Interviewer: The surface this nanobody covers is a patch of strands and loops on the FAD-binding domain of sulfhydrogenase 1 subunit gamma, from Pyrococcus furiosus.

The target sequence is: YALHRVKVLKVYSLTETEKLFLFRFEDPELAEKWTFKPGQFVQLTIPGVGEVPISICSSPMRKGFFELCIRKAGRVTTVVHRLKPGDTVLVRGPYGNGFPV

The starting binder is: QVQLQESGGGLVQAGGSLRLSCAASGSVSSIDHMGWYRQAPGKQREFVAISLPYFTKYAGSVKGRFTISRDNAKNTVYLQMNSLEPEDTAVYYCNVLGIEEDYWGQGTQVTVSA

The predicted pose of the binder on its target:
């Protein structure tokens, strides 16, 4: 339910259809506390457009940051691929059980 | 600061194989991502492969022929290049994606002759 503001720090084009995004939480207290388990996902939310579930592809060891590798496959991900460093979007999560221990 | 040292480049005939290595040193305690890019003469640098904590991605032009792997104990990434073609001729760069800075090696030349 809670939506968190995140800023795009870096965008890397990998293939014609895949980009790697580095996000930072804008709230420093949330950045310090927010964590995830390997294998979890977030709901990346673009106001007025929609949201998509994306697996987190970075290590949880870097507090306050996370990375998403996002394939352009539909309307929402096409809008996501237009994001540039400095843009703010919303995120919910993490969700999912993570990888088995 | 992270220093990257590539090795394993050289001259090979079409159809041949090479294995590139890249060792990271310096402040290596939190390296999540290691990857390879290449630049042919007169062209822009292009993505080749990346090793992420839980999966890998490849450029379409190398998928099935190239394999990226890591030895985390040595902070070393490898690129096994099979079925090489003249179009693979380029300087191959190792990189590490950091939060504030990205780190690049000096590059290693790969030349594939017909």
């Amino acid at each position: 339910y809670a939506l968190h503001r995140v800023k795009v720090l870096k965008v890397y084009s990998l293939t014609e259809t895949e980009k790697l995004f580095l996000f930072r939480f804008e709230d420093p207290e949330l950045a310090e506390k927010w964590t995830f388990k390997p294998g979890q996902f977030v709901q990346l939310t673009i106001p007025g457009v929609g949201e998509v579930p994306i697996s987190i592809c970075s290590s949880p060891m870097r507090k306050g940051f996370f990375e998403l590798c996002i394939r352009k496959a539909g309307r929402v991900t096409t809008v996501v691929h237009r994001l540039k460093p400095g843009d703010t979007v919303l995120v919910r999560g993490p969700y999912g059980n993570g990888f088995p221990v | 600061q992270v220093q990257l040292q590539e090795s394993g480049g050289g001259l090979v005939q079409a159809g041949g194989s090479l294995r590139l290595s890249c060792a990271a040193s310096g402040s290596v305690s939190s390296i999540d991502h290691m990857g390879w890019y290449r630049q042919a003469p007169g062209k822009q640098r292009e993505f080749v492969a990346i090793s992420l904590p839980y999966f890998t991605k490849y450029a379409g032009s190398v998928k099935g022929r190239f394999t990226i792997s890591r030895d985390n104990a040595k902070n070393t990434v490898y690129l096994q290049m099979n079925s090489l073609e003249p179009e693979d001729t380029a300087v191959y760069y190792c990189n590490v994606l950091g939060i504030e800075e990205d780190y690049w090696g000096q590059g290693t030349q790969v030349t594939v002759s017909a």

What does that surface offer?

Designer: The target's strands present charged Lys10, Glu18 and Glu67 among Tyr12, Leu20 and Phe65. Its loops add Leu14, Cys57, Ser58, Ser59 and Arg62. Numbering runs sequentially along each chain, without an antibody scheme. All structures and outcomes here are model predictions, plausible but unverified by measurement.

Interviewer: The first trial changes the binder's Pro53 to Thr, Tyr54 to His and Asp102 to Phe. Would that outcompete the starting design?

Designer: No, it would plausibly lose badly. The model finds no reliable binding position. Phe cannot reproduce Asp102's salt bridge to target Lys10 or its hydrogen bond to Tyr12, but the two CDR2 replacements could also contribute.

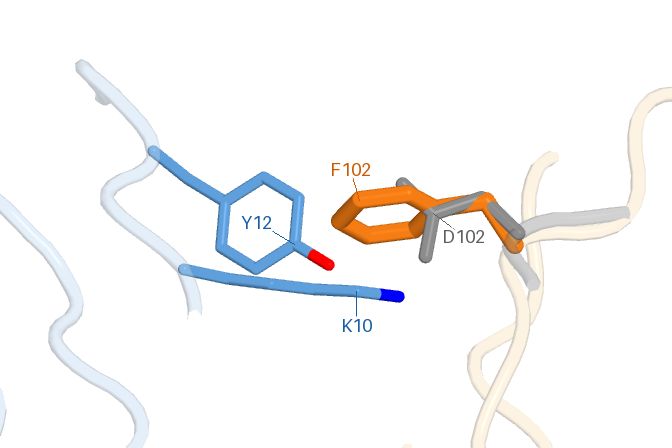
Asp102 to Phe, laid onto the earlier pose near target Lys10 and Tyr12, with the old side chain gray, the new orange and target residues blue. Throughout, dashed lines are the polar contacts of just the one model drawn; the discussion ignores those that don't recur across predictions.

Interviewer: Which way does affinity move with Ile31 to Asp, Lys57 to Leu and Glu101 to Thr?

Designer: Upward, in the prediction, making this the current lead. In CDR1, Asp31 hydrogen-bonds to target Ser59, where Ile had no stable partner. In CDR2, Leu57 gives up a salt bridge to target Glu18 but lies against Leu14, Thr15 and Glu18. Either could help, and the trial cannot separate them.

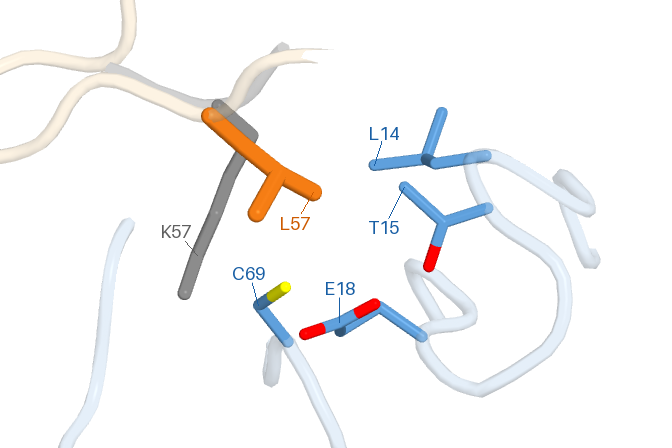
Lys57 to Leu beside target Leu14, Thr15, Glu18 and Cys69.

Interviewer: Should Gly98 to Arg, in CDR3, bind worse than the current lead?

Designer: Yes, worse is the expectation. The backbone hydrogen bond to target Lys10 survives, but the new positive charge sits near target Arg62, which the binder's Ile99 stops touching. Repulsion may contribute, as may the loss of glycine's compactness.

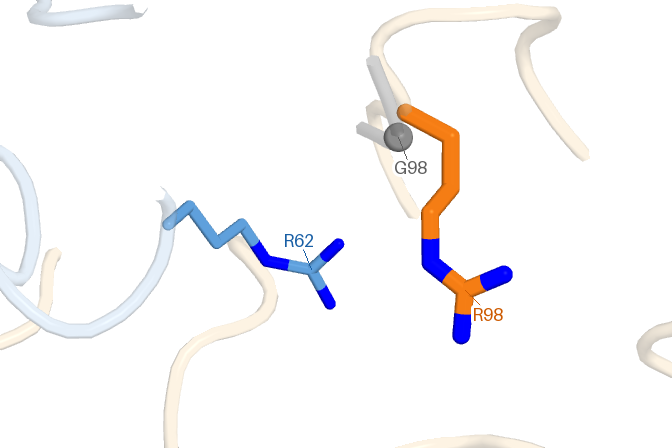
Gly98 to Arg near target Arg62.

Interviewer: Is His33 to Phe an upgrade?

Designer: More of a sidegrade, as modelled. His33 hydrogen-bonds to target Glu67, while Phe instead rests against Leu20, Cys57, Ser58 and Glu67. Broader contact seems to offset the lost bond, and the current lead stays.

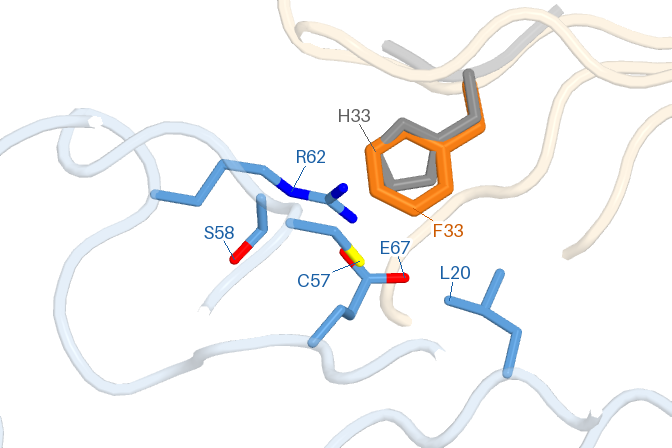
His33 to Phe among target Leu20, Cys57, Ser58, Arg62 and Glu67.

Interviewer: Would His33 to Phe together with Pro53 to Phe outcompete the current lead?

Designer: Yes, plausibly, and both are carried forward. Pro53 only leans on target Ser58, whereas Phe53 also reaches Ser59 and forms a backbone-to-backbone hydrogen bond with Cys57. The binder's Tyr54 gains a hydrogen bond to the Ser58 backbone too. Since Phe33 alone is neutral, replacing proline makes the difference here, perhaps by freeing the backbone.

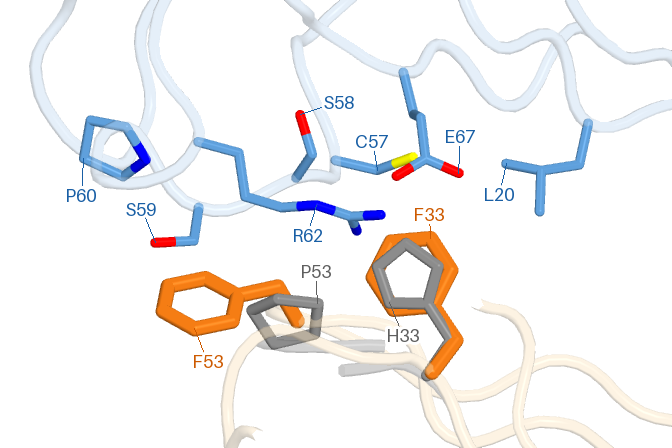
His33 to Phe and Pro53 to Phe near target Leu20, Cys57, Ser58, Ser59, Arg62 and Glu67.

Interviewer: Where does affinity go with Leu97 to Tyr, Gly98 to Leu and Thr101 to Asp?

Designer: Downward, the model predicts. Tyr97 still meets target Tyr12, Leu98 keeps the backbone bond to Lys10, and Asp101 only grazes that lysine. The contacts don't explain the loss, though Gly98 has again acquired a side chain.

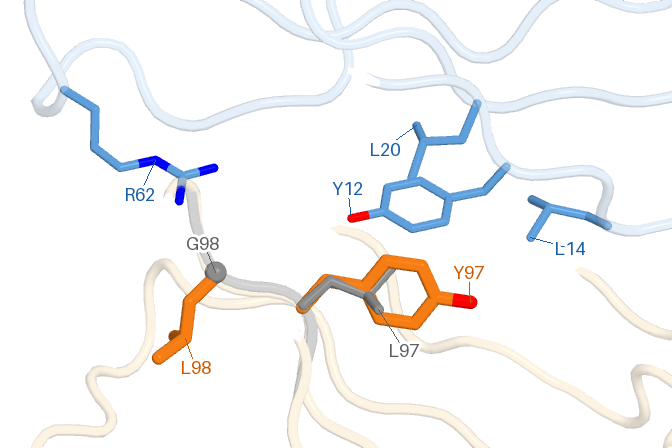
Leu97 to Tyr and Gly98 to Leu near target Tyr12, Leu14, Leu20 and Arg62.

Interviewer: Should Phe33 to Val with Leu57 to Gly bind worse?

Designer: Yes, much worse by prediction. Val33 hardly reaches the target's Leu20 and Glu67, and Gly57 loses hold of Leu14, Thr15 and Glu18. The binder's Leu52 and Tyr54 also shed contacts. Shrinking two interface side chains at once probably leaves too little snug contact.

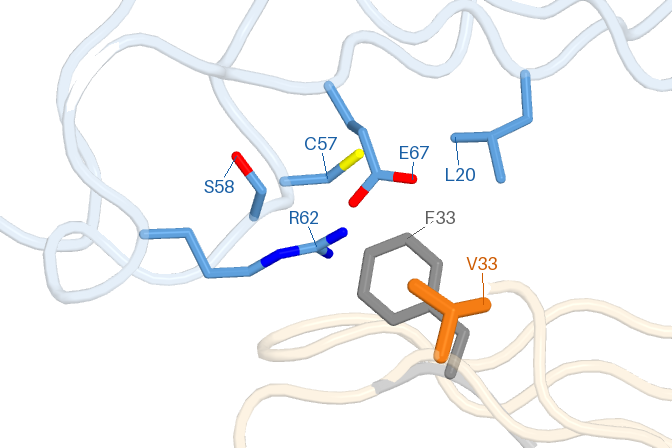
Phe33 to Val among target Leu20, Cys57, Ser58, Arg62 and Glu67.

Interviewer: Is Thr101 to Val an upgrade?

Designer: No, a predicted sidegrade. Both side chains merely brush target Lys10, so exchanging a hydroxyl for a methyl seems to matter little. Thr101 stays.

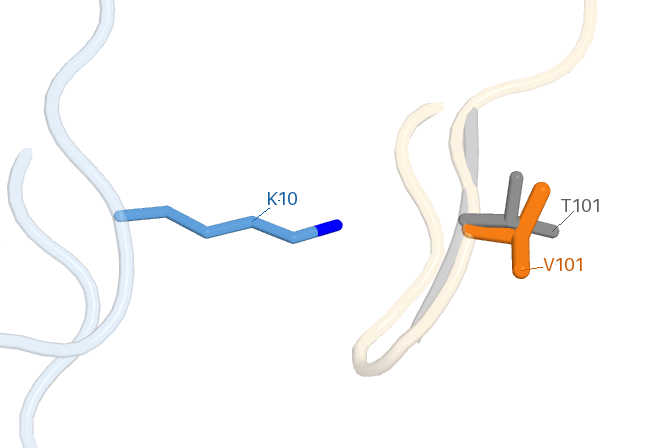
Thr101 to Val near target Lys10.

Interviewer: Would Leu97 to Tyr with Asp102 to Tyr beat the current lead?

Designer: No, it would plausibly lose by a wide margin, with no dependable placement on the target. Both original residues touch target Tyr12, and Asp102 also pairs with Lys10. An earlier Tyr97 variant still docks, which casts more suspicion on losing the aspartate.

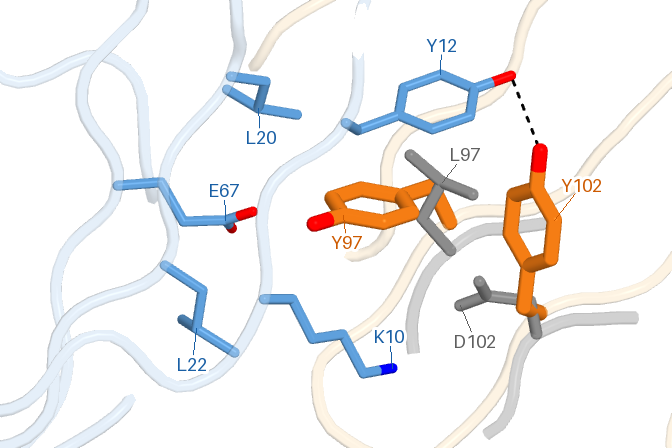
Leu97 to Tyr and Asp102 to Tyr near target Lys10, Tyr12, Leu20, Leu22 and Glu67.

Interviewer: Which direction does affinity take with Gly98 to Tyr?

Designer: Downward, as computed. The backbone bond to target Lys10 persists, so lost contacts are no explanation. Tyr is uncharged, which suggests that this position needs glycine's small size or flexibility, beyond simply avoiding repulsion.

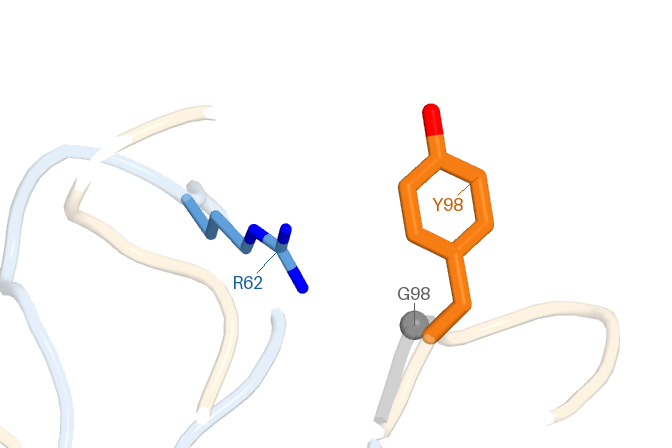
Gly98 to Tyr near target Arg62.

Interviewer: Should we expect worse binding from Ile50 to Thr, Phe53 to His and Leu97 to Ile?

Designer: Yes, worse is predicted. His53 keeps contact with target Ser59 but loses Ser58 and the bond to Cys57. Thr50 still skims target Leu14, and Ile97 still meets Tyr12. No single replacement can be blamed.

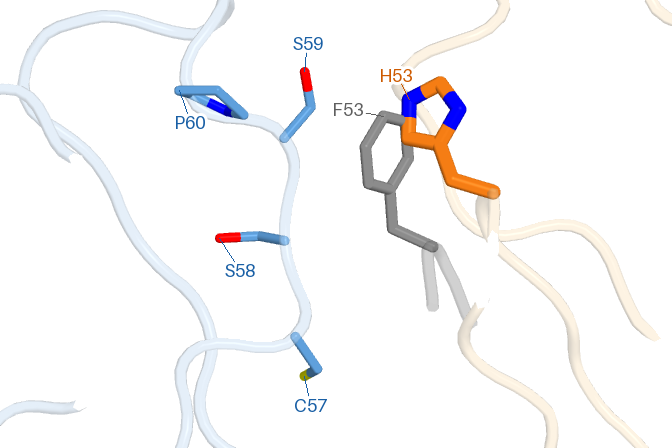
Phe53 to His beside target Cys57, Ser58, Ser59 and Pro60.

Interviewer: Are Leu57 to His, Ile99 to Asn and Thr101 to Tyr an upgrade?

Designer: No, a large predicted downgrade, and the model cannot settle on a complex. In the current lead, Ile99 lies against target Arg62 and Phe65, and Leu57 against Leu14. Making both more polar may remove useful hydrophobic contact.

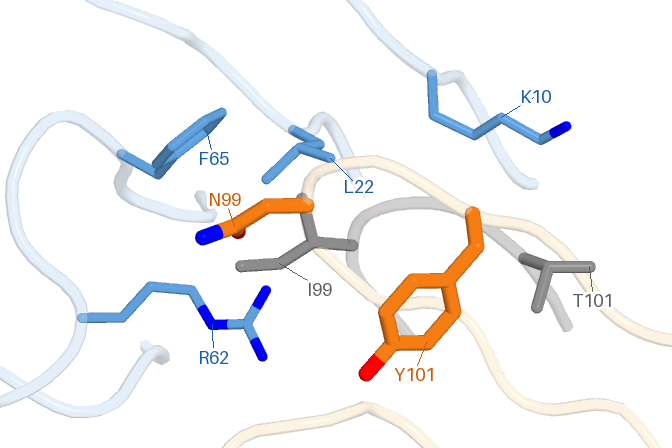
Ile99 to Asn and Thr101 to Tyr near target Lys10, Leu22, Arg62 and Phe65.

Interviewer: Would Asp31 to Tyr outcompete the current lead?

Designer: Plausibly not; they look evenly matched. Tyr loses the hydrogen bond to target Ser59, adds contact with Met61 and keeps a backbone bond to Arg62. That looks like a fair exchange, and Asp31 stays.

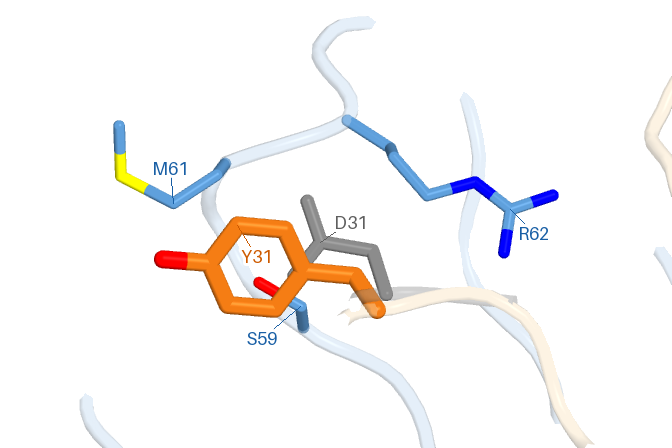
Asp31 to Tyr beside target Ser59, Met61 and Arg62.

Interviewer: How does affinity move with Ile99 to Leu and Asp102 to Tyr?

Designer: Sharply downward, in the model, which yields no trustworthy arrangement. Leu preserves Ile99's hydrophobic character, while Tyr removes the charge facing target Lys10. I suspect the latter, though the altered branching at binder position 99 could matter.

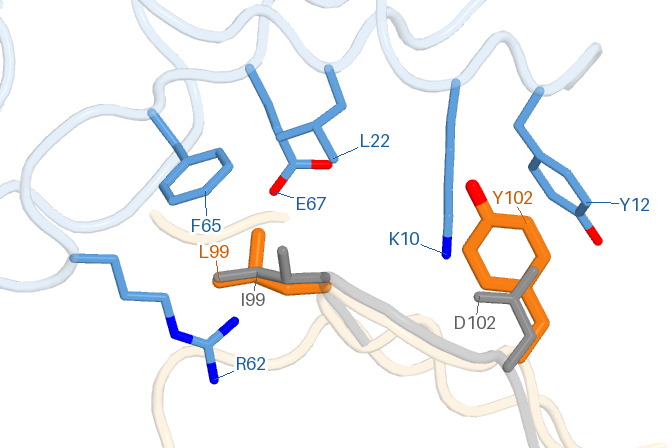
Ile99 to Leu and Asp102 to Tyr near target Lys10, Tyr12, Leu22, Arg62, Phe65 and Glu67.

Interviewer: Should Asp32 to Gln, Phe33 to Ser and Leu52 to Glu bind worse?

Designer: Yes, far worse is expected. Gln32 loses a faint contact with target Arg62, and Ser33 keeps none of the ring's partners. Glu52 still touches target Leu20 but loses Cys69 and brings a negative charge near Glu67. Lost contact and repulsion probably add up.

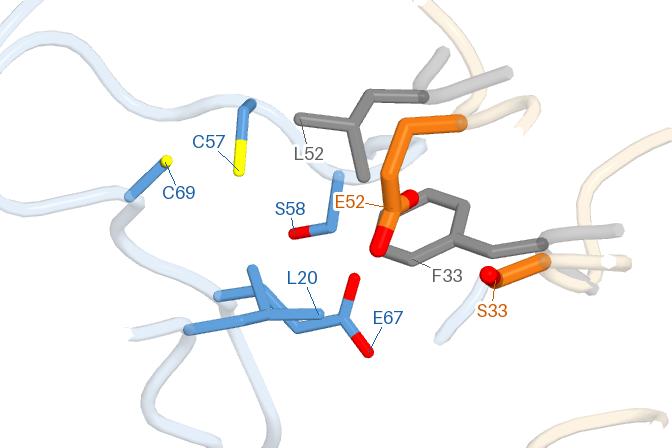
Leu52 to Glu and Phe33 to Ser near target Leu20, Cys57, Ser58, Glu67 and Cys69.

Interviewer: Do Phe53 to Leu, Ala59 to Leu and Asp102 to Gly make an upgrade?

Designer: No, a steep downgrade by prediction. Leu53 keeps the target's Ser58 and Ser59 but loses the bond to Cys57, and Leu59 finds no lasting partner. Gly102 abandons target Lys10 and Tyr12. Since glycine adds no bulk, the missing carboxylate may be the common thread among the Asp102 variants.

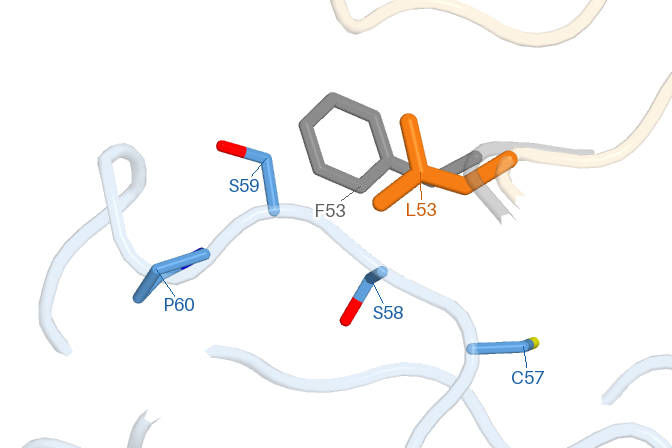
Phe53 to Leu beside target Cys57, Ser58, Ser59 and Pro60.

Interviewer: Would Phe53 to Glu, Leu57 to His and Leu97 to Arg outcompete the current lead?

Designer: No, plausibly they would lose. Glu53 has no consistent partner. His57 hydrogen-bonds to target Glu18 but lets go of Leu14 and Thr15, while Arg97 remains against Tyr12. This trial alone cannot assign the cost.

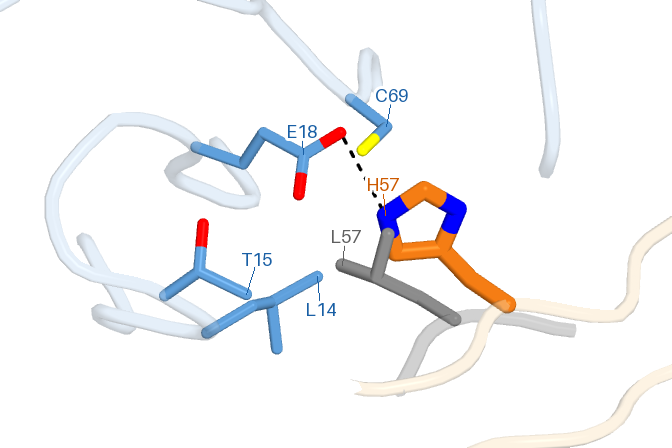
Leu57 to His beside target Leu14, Thr15, Glu18 and Cys69.

Interviewer: Where does affinity go with Asp31 to Ile, Phe33 to Asn and Thr101 to Arg?

Designer: Predicted affinity stays about put, and the current lead stands. Ile31 loses its contacts, Asn33 scarcely reaches target Glu67, and Arg101 only brushes Lys10. The binder's Asp32 may compensate by engaging target Ser59 and Arg62. So the ring at binder position 33 appears dispensable in some settings.

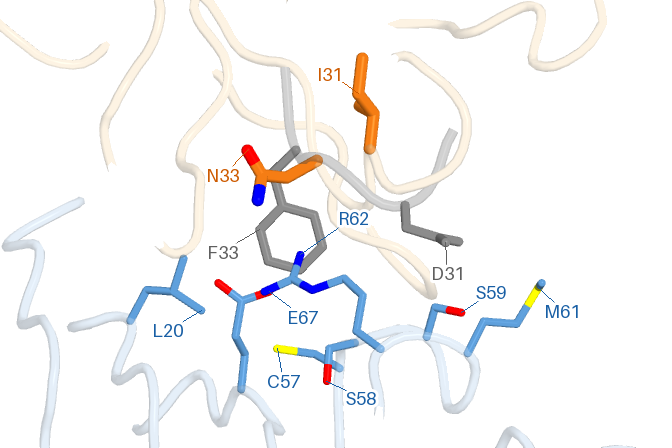
Phe33 to Asn and Asp31 to Ile near target Leu20, Cys57, Ser58, Ser59, Met61, Arg62 and Glu67.

Interviewer: Should Phe53 to Glu on its own bind worse?

Designer: No, it is predicted to bind better and becomes the current lead. Glu53 gives up target Cys57, Ser58 and Ser59, while the binder's Asp31 gains Met61 and Leu52 shifts from Cys69 to Ser58. These contacts don't readily explain the gain. It does suggest that His57, Arg97 or both cause the loss when they accompany Glu53.

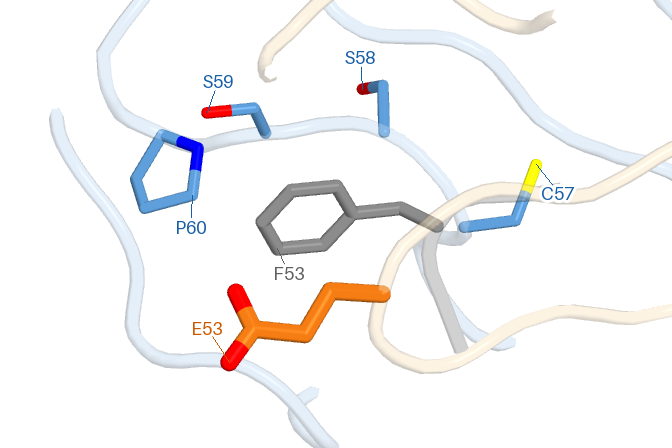
Phe53 to Glu beside target Cys57, Ser58, Ser59 and Pro60.

Interviewer: Which design comes out best overall?

Designer: That one, carrying Asp31, Phe33, Glu53, Leu57 and Thr101. It is predicted to bind far better than the start, with a confidently modelled interface.

Its sequence is: QVQLQESGGGLVQAGGSLRLSCAASGSVSSDDFMGWYRQAPGKQREFVAISLEYFTLYAGSVKGRFTISRDNAKNTVYLQMNSLEPEDTAVYYCNVLGIETDYWGQGTQVTVSA

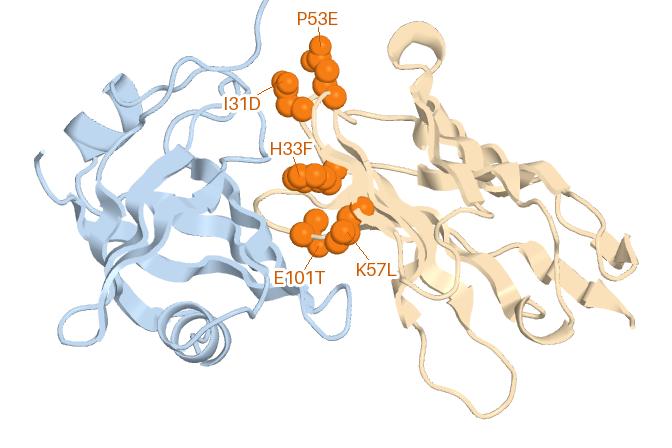
The whole final complex, with the target pale blue, the binder pale orange and side chains that differ from the start as orange spheres.

Interviewer: What does this target want from a binder?

Designer: In CDR3, the predictions favor Asp102 facing target Lys10 and Tyr12, although it is never replaced alone. They also favor Gly98, with hydrophobic Leu97 against Tyr12 and Ile99 against Phe65 and Arg62.

Elsewhere, the favored design covers target Leu14 with Phe47 and Leu57, Pro38 and Phe99 with Tyr54, Cys57 and Cys69 with Phe55, and Leu20 with Phe33. The binder's Asp31 and Asp32 supply polar partners for target Ser59 and Arg62. Binder positions 31 and 101 look tolerant, and position 53 does best with Glu, despite lacking a direct partner.

The predictions discourage replacing Asp102, enlarging Gly98, shrinking binder positions 33 and 57 together and, more tentatively, placing an acid at binder position 52, near target Glu67.